# Mutating a minibinder against a Streptacidiphilus oxidase family protein

The target is a pyridoxamine 5'-phosphate oxidase family protein from Streptacidiphilus.

Target sequence: MEAPRGDDRSVQWGRSAGALGPLAPPPARLPAATIEGMTTLRAEHLDRGSALDLLADARTGRVIYTVAAMPAVWPAPFRVAPDGGVLLRTASDSGLAQAIGGTLVAFEADDLHDHDGTGWCVTLLGRAVVGAEDPANGAVEIHILPEAVHGRRFHEPTQHS

Starting binder: GIVEEIARDLREILRDVLDGRITPEDAAGRVYTLLQYYYRTVDPPDEELEDALENLFWVLEGSTNEEKIRRVARHWLEKLS

Structure prediction before any mutation:
């Protein structure tokens, strides 16, 4: 089951199949196509460069990280660094800044159209590095390294050639 | 226009924080909503308003230091005329 459902901005709980053994090609035949009456979106896997370009167009995303052995999610304005990683800021005294350094985290951004579920989503996974406090405003910059980048674009089912 | 509308709404949020009528957590949510509206509607960027929205979001959401929160809130309330 692909982690981001993405098709209506709601996170839905999962369900999947395909050829067993080695990782199969994209699971285009997943059961969603068998649900009568539902519009089935066509998903395209994006290469790293295309995914990073889309990520750079977004303004806000979500950090998924661990604190006290529990998952936590933090919404954040962000920028993409020259290395393709994520740059975000928080108060130096925040729970996020205190917990995240050196840990493996995920970052997700998307632009999904509520009406038809088309658009894209990008997930970036990497270690977080917490920078020095900016003396002007008491903020720290967090750099999430781009160790893995996965992107998908969702299209309407094609009816033309 | 839209910049003044957003600035006015932001000032109201800041007064509510300073008067103790809403929590920093609730204020962060309202600032986030304004920030999303700003991103969708303001072009070209208004640097001062963008800085205010982003700075206030991460302070309100992230800081547990009430004195810092109040200081940053007063700063932006004064700067946004």
């Amino acid at each position: 089951m692909e982690a981001p459902r993405g098709d209506d901005r709601s996170v839905q709980w999962g369900r999947s199949a395909g050829a067993l053994g080695p990782l199969a090609p994209p699971p285009a035949r997943l059961p969603a196509a068998t649900i009568e009456g539902m519009t089935t979106l066509r998903a395209e896997h994006l290469d790293r460069g295309s995914a990073l370009d889309l990520l750079a167009d977004a303004r806000t995303g979500r950090v998924i990280y661990t604190v006290a052995a529990m998952p936590a999610v933090w919404p954040a304005p962000f920028r993409v660094a020259p290395d393709g990683g994520v740059l975000l800021r928080t108060a130096s005294d925040s729970g996020l800044a205190q917990a995240i350094g050196g840990t493996l985290v995920a970052f997700e951004a998307d632009d999904l159209h509520d009406h038809d579920g088309t658009g894209w989503c990008v997930t970036l996974l990497g270690r977080a590095v917490v920078g020095a406090e900016d003396p002007a405003n008491g903020a720290v910059e967090i750099h999430i390294l781009p160790e893995a980048v996965h992107g998908r674009r969702f299209h309407e089912p094609t009816q033309h050639s | 226009g839209i910049v003044e509308e957003i600035a006015r709404d932001l000032r109201e949020i800041l007064r509510d924080v300073l008067d103790g009528r809403i929590t920093p957590e609730d204020a962060a949510g309202r600032v986030y909503t304004l920030l999303q509206y700003y991103y969708r509607t303001v072009d070209p960027p208004d640097e001062e308003l963008e800085d205010a929205l982003e700075n206030l979001f991460w302070v309100l959401e992230g800081s547990t230091n009430e004195e810092k929160i109040r200081r940053v809130a007063r700063h932006w309330l004064e700067k946004l005329s």

All structures and binding effects here are computed, so however plausible, they are predictions rather than measurements.

## Helices 3 and 4 of the binder

Step 1 is V59I, in helix 3. For the binder in complex with the target, this is predicted to be an affinity-enhancing change. Val59 has no steady contact, whereas isoleucine, one carbon larger, packs against target Ala91. The added nonpolar contact may explain the gain, although the pose also shifts and binder Tyr32 leaves target Pro75. This variant replaces the starting design as the reference, the best design so far.

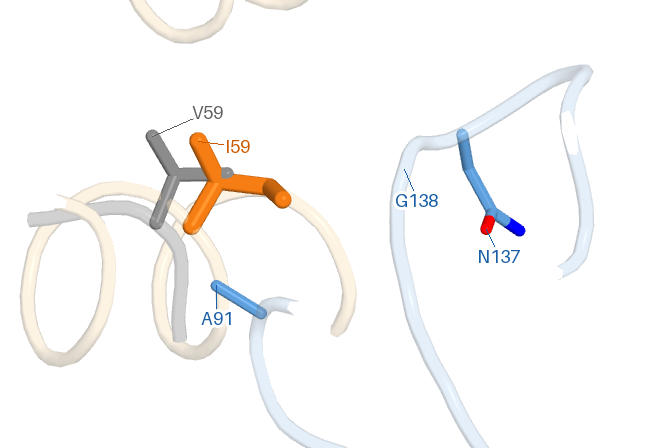
V59I with target Ala91, Asn137 and Gly138; in the close-ups, the old side chain is gray, the new one orange and target residues blue. The close-ups each come from a single predicted structure, whose polar contacts are dashed; a bond that most other predictions lack is treated as absent in the text.

Step 2, K68Y in helix 4, is classified by the prediction as strongly affinity-reducing. Lys68 forms a salt bridge with target Asp93, hydrogen-bonds to Ser92 and rests against Gly138. With tyrosine, the binder cannot be placed reliably, so no new contacts can be described. A bulky, uncharged ring probably suits this polar site poorly. Lysine stays.

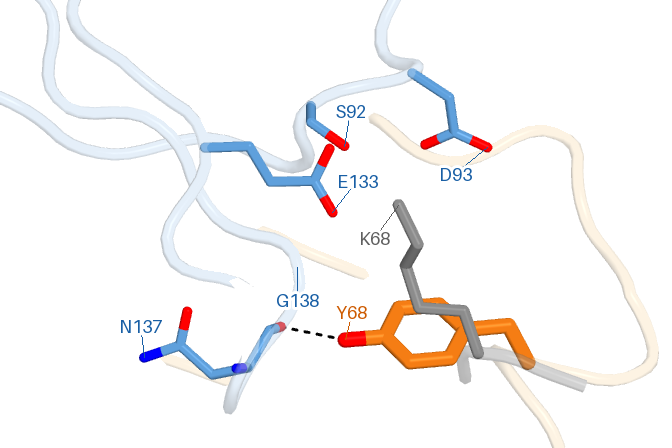
K68Y with target Ser92, Asp93, Glu133, Asn137 and Gly138.

In step 3, the binder with N55I, in helix 3, is predicted to be a stronger hit than the reference. Asn55 only grazes target Asn137, but isoleucine packs against both Asn137 and Arg89. Polar residues have nonpolar carbons too, and isoleucine likely covers them. Binder Asp51 also gains salt bridges to target Arg79 and Arg89, and binder Val72 meets Asn137, while binder Glu54 and Phe57 lose target Pro77 and Pro75, respectively. Ile55 joins the reference.

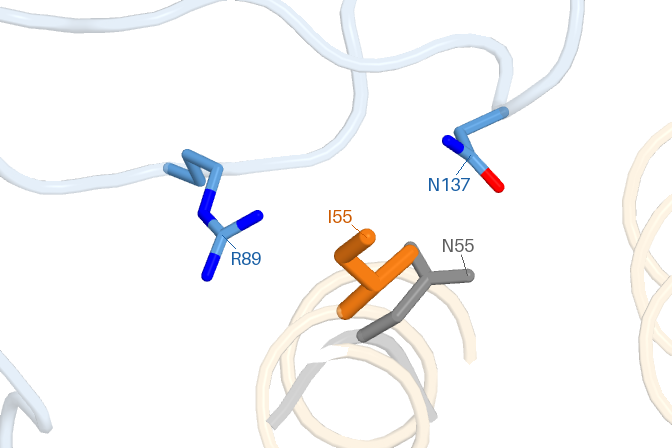
N55I with target Arg89 and Asn137.

Step 4 is I55S, and the expectation is that it weakens binding. Serine gives up the packing on target Arg89 and only brushes Asn137, much as asparagine did. Other losses include the salt bridge from binder Asp51 to target Arg79. Position 55 seems to need nonpolar bulk, and isoleucine is retained.

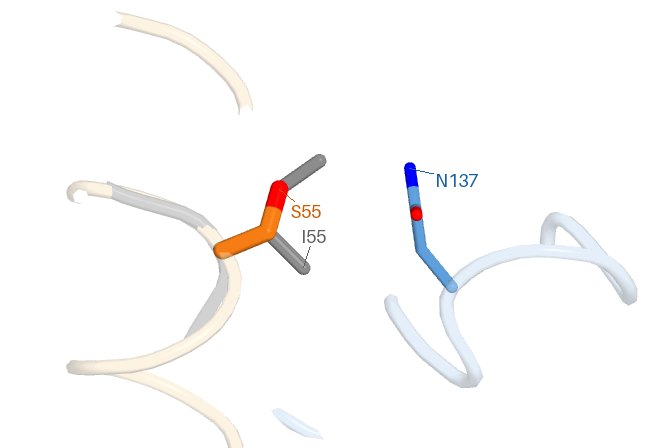
I55S with target Asn137, the old binder overlaid on the new pose.

Step 5 is H75R, in helix 4, and the bottom line is improved predicted binding. His75 hardly reaches target Ala136 and Asn137. Arginine lies against Ala136 and hydrogen-bonds to Asn137, presumably because its longer side chain spans the gap to this loop. Arg75 is carried forward.

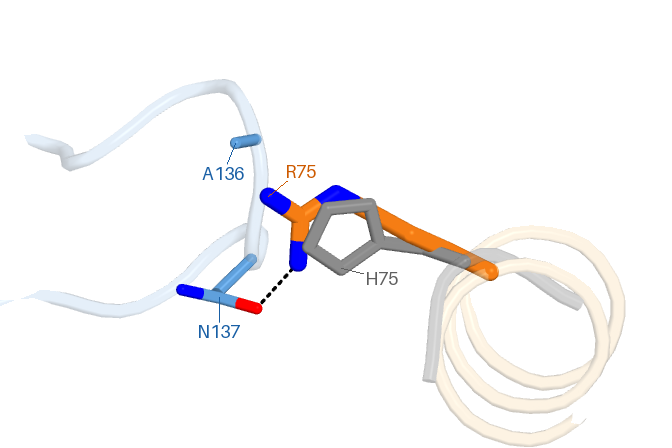
H75R with target Ala136 and Asn137.

Step 6 combines I55V with R71D, in helix 4. For binding to the target, the pair is predicted to be severely detrimental. Valine keeps the contact with target Asn137 but loses Arg89. Binder Arg71 donates hydrogen bonds to the backbone of target Pro135 and Ala136, which a short, negative aspartate cannot do. Binder Asp51 also parts from target Arg79. Either mutation could contribute, and neither is kept.

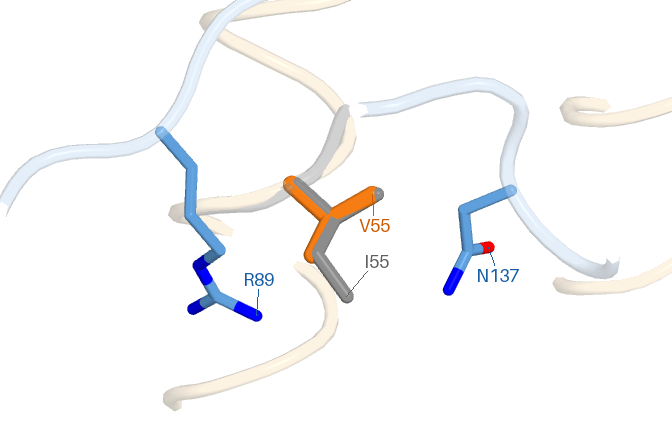
I55V with target Arg89 and Asn137.

Step 7 changes position 71 alone, with R71I. In the complex, this variant is computed to be affinity-reducing. Like aspartate, isoleucine makes no lasting contact, and the hydrogen bonds to target Pro135 and Ala136 disappear. Both results suggest that a long hydrogen-bond donor is useful here, so arginine remains.

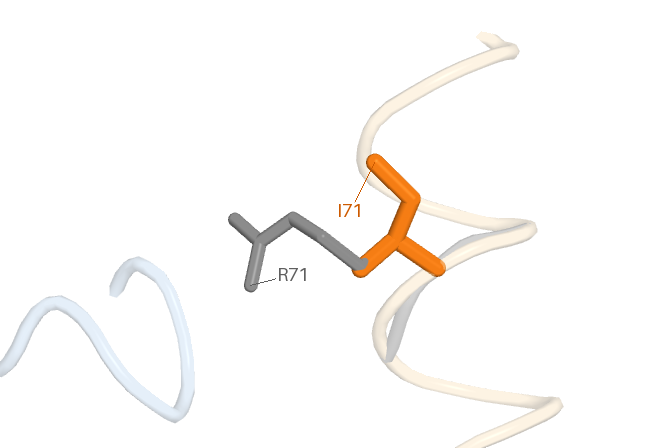
R71I with the old binder overlaid on the new pose and no target residue near enough to draw.

## The binder's loop and the surrounding helices

Step 8, T64K in the loop between helices 3 and 4, is classified as affinity-neutral in the prediction. Threonine and lysine make the same backbone hydrogen bond to target Asp93, and the new positive charge forms no salt bridge. A main-chain contact probably depends little on the side chain. The reference keeps Thr64.

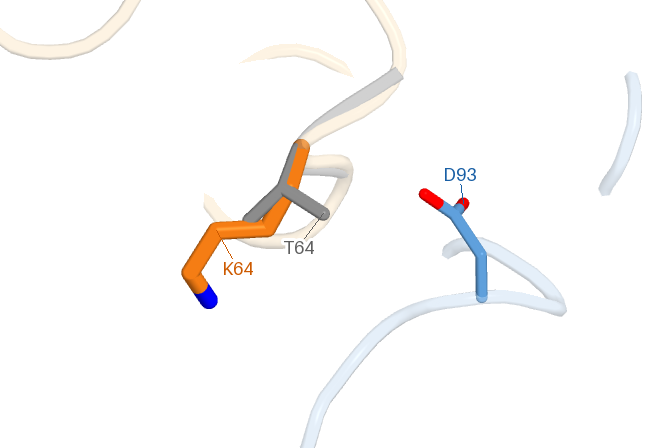
T64K with target Asp93.

In step 9, the binder with F57I, in helix 3, is modelled as a far weaker hit than the reference. Phe57 packs against target Pro77, a common pairing of an aromatic face with a proline ring. Isoleucine holds no contact, so hydrophobicity without the ring's shape and reach appears insufficient. Binder Tyr32 and Gln36 also lose target Thr60, and binder Glu50 loses its salt bridge to target Arg59. Phenylalanine stays.

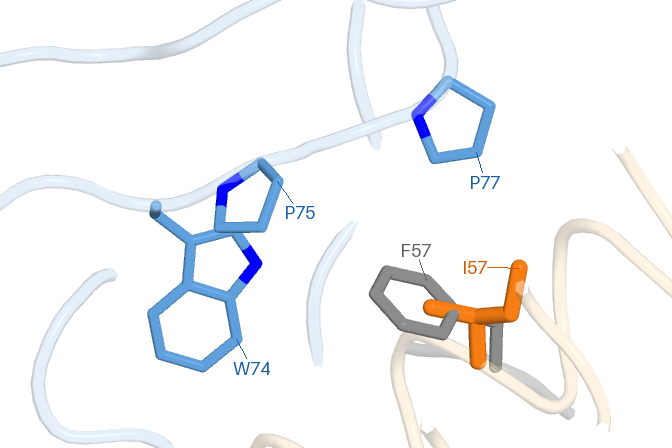
F57I with target Trp74, Pro75 and Pro77.

Step 10 is Q36H, in helix 2, which is expected to weaken binding. Gln36 hydrogen-bonds to target Thr60. Histidine finds no steady partner, and binder Tyr32 slips off Thr60 as well. The stiffer ring may be unable to place a polar atom where the flexible amide does. The mutation is dropped.

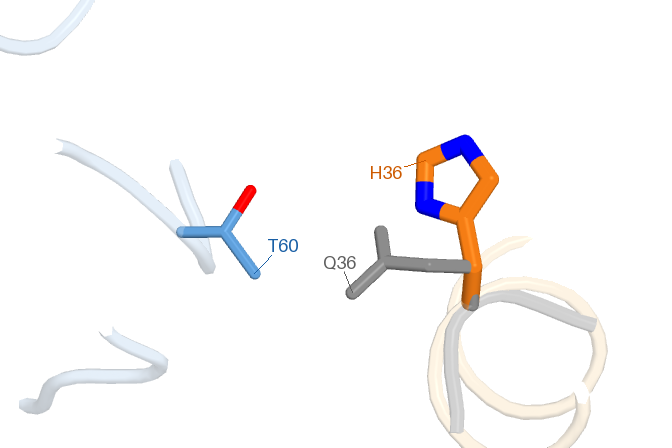
Q36H with target Thr60.

Step 11 pairs L35F, in helix 2, with K68S, and the bottom line is much poorer predicted binding. Leu35 touches target Pro77, and phenylalanine adds Arg59 and Thr60. Serine, however, loses all of lysine's contacts with target Ser92, Asp93 and Gly138. Some contacts form elsewhere, while binder Gln36 and Arg75 lose their hydrogen bonds. Removing lysine is a plausible cause given step 2, but L35F is never tested alone. Both are discarded.

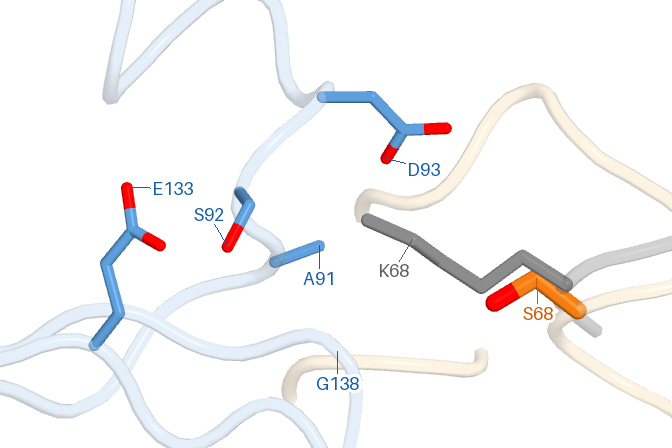
K68S with target Ala91, Ser92, Asp93, Glu133 and Gly138.

Step 12 is K68R, which is predicted to be detrimental to binding. Arginine preserves the hydrogen bond to target Ser92, the salt bridge to Asp93 and the packing on Gly138, and it adds a salt bridge to Glu133. It lacks lysine's hydrogen bond to the Gly138 backbone, though the contacts alone do not clearly explain the decline. With tyrosine and serine also faring worse, the site seems to favor both lysine's charge and its compact tip. Lys68 remains.

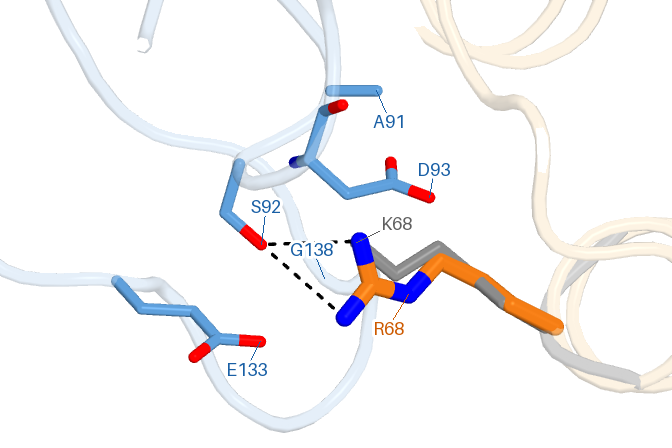
K68R with target Ala91, Ser92, Asp93, Glu133 and Gly138.

## The face of helix 3

Step 13 introduces W58I and E61L together. For the complex, this is predicted to be a strongly affinity-enhancing change. Trp58 packs against target Trp74, Ala76, Pro77, Arg89, Thr90 and Leu96 and hydrogen-bonds to the Arg89 backbone. Isoleucine keeps only the packing on Arg89 and Thr90. Glu61 touches target Trp74, and leucine extends this to Pro75.

Binder Glu54 gains target Pro77, while binder Tyr32, Leu35 and Gln36 lose their contacts, so more contacts need not mean a better design. Leucine may suit the nonpolar patch better than a charged group, or the smaller residue at 58 may let the helix settle. The effects cannot be separated, and both mutations enter the reference.

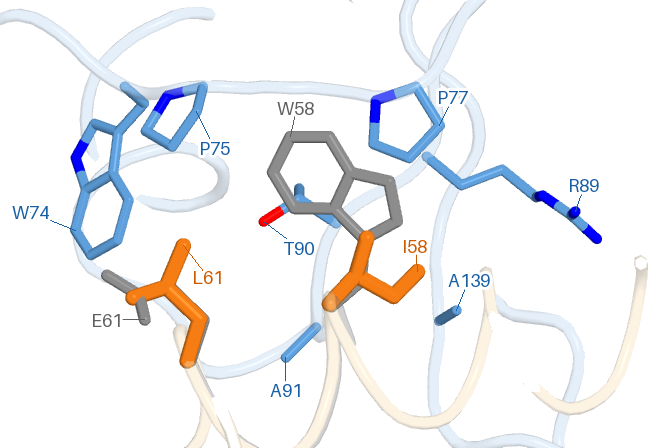
W58I and E61L with target Trp74, Pro75, Pro77, Arg89, Thr90, Ala91 and Ala139.

Step 14, D51E with L61F, is classified as affinity-enhancing in the prediction. Glu51 keeps the salt bridge that aspartate makes to target Arg89. Phe61 retains leucine's packing on target Trp74 and Pro75, and adds both packing and a backbone hydrogen bond with Arg9. Binder Ile58 now reaches target Pro77 too. The broader aromatic surface could account for the gain, but glutamate's extra length may also help. Both are carried forward.

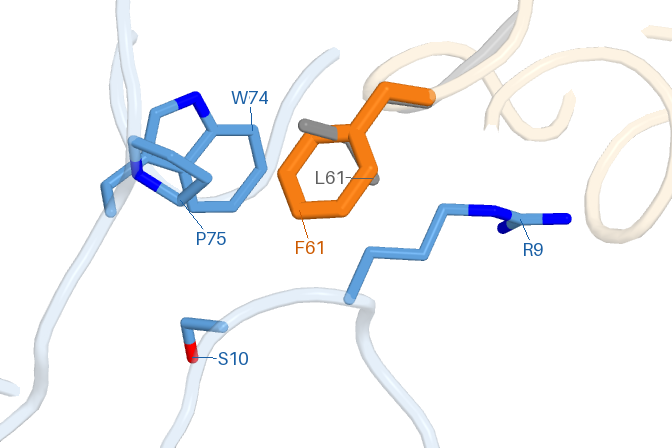
L61F with target Arg9, Ser10, Trp74 and Pro75, the old binder overlaid on the new pose.

In step 15, the binder with E54M is computed to be a weaker hit than the reference. Glu54 forms salt bridges with target Arg59 and Arg89 and packs against Pro77. Methionine merely skims target Pro77, Arg79 and Arg89, and binder Glu50 loses its bridge to Arg59. Negative charge is probably what this arginine-rich spot requires, so glutamate stays.

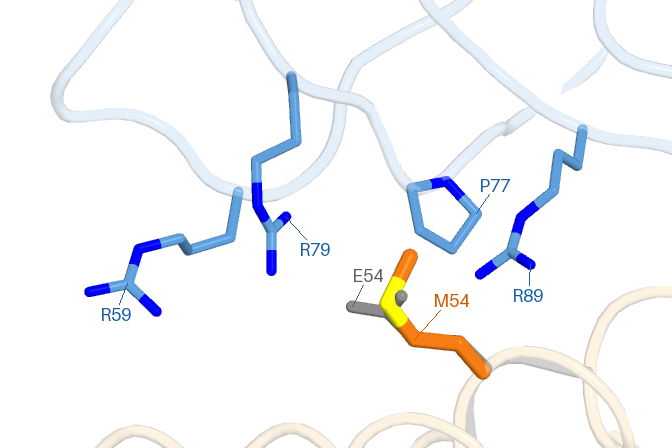
E54M with target Arg59, Pro77, Arg79 and Arg89.

## What the target wants from a binder

The best design overall comes from step 14. It carries D51E, N55I, W58I, V59I, E61F and H75R, has a confidently modelled interface, and is predicted to bind far better than the start.

Final binder: GIVEEIARDLREILRDVLDGRITPEDAAGRVYTLLQYYYRTVDPPDEELEEALEILFIILFGSTNEEKIRRVARRWLEKLS

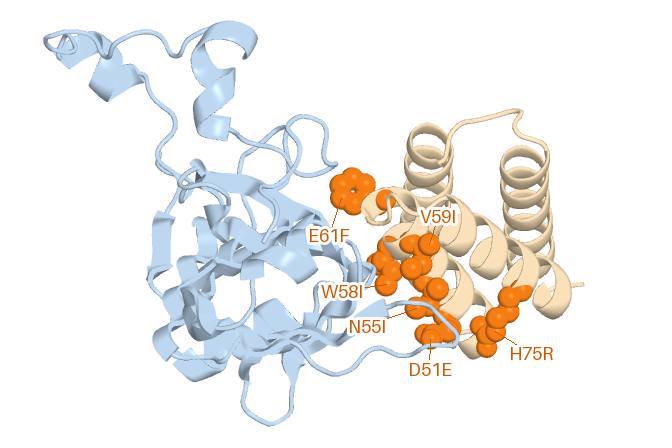
The final complex, with the target pale blue, the binder pale orange and side chains that differ from the start as orange spheres.

The predictions favor a nonpolar face on binder helix 3. Ile55 covers target Arg89 and Asn137, Phe57 meets Pro77, and Ile59 reaches Ala91. Binder Ile58 and Phe61 complete this face, though each arrived alongside another mutation. Beside it, acidic side chains at binder positions 50, 51 and 54 pair with target Arg59 and Arg89.

The target's loops appear to want polar partners. Binder residues 63 to 65 hydrogen-bond to target Asp93, and position 64 tolerates threonine or lysine. Binder Lys68 links target Ser92, Asp93 and Gly138, while binder Arg75 and Trp76 hydrogen-bond to target Asn137. Arginine at 71 and glutamine at 36 are preferred where tested, although their hydrogen bonds are not among the final contacts.

The predictions argue against replacing binder Lys68, even with arginine, against a small polar residue at 55, and against trading the ring at 57 or the charge at 54 for an aliphatic side chain.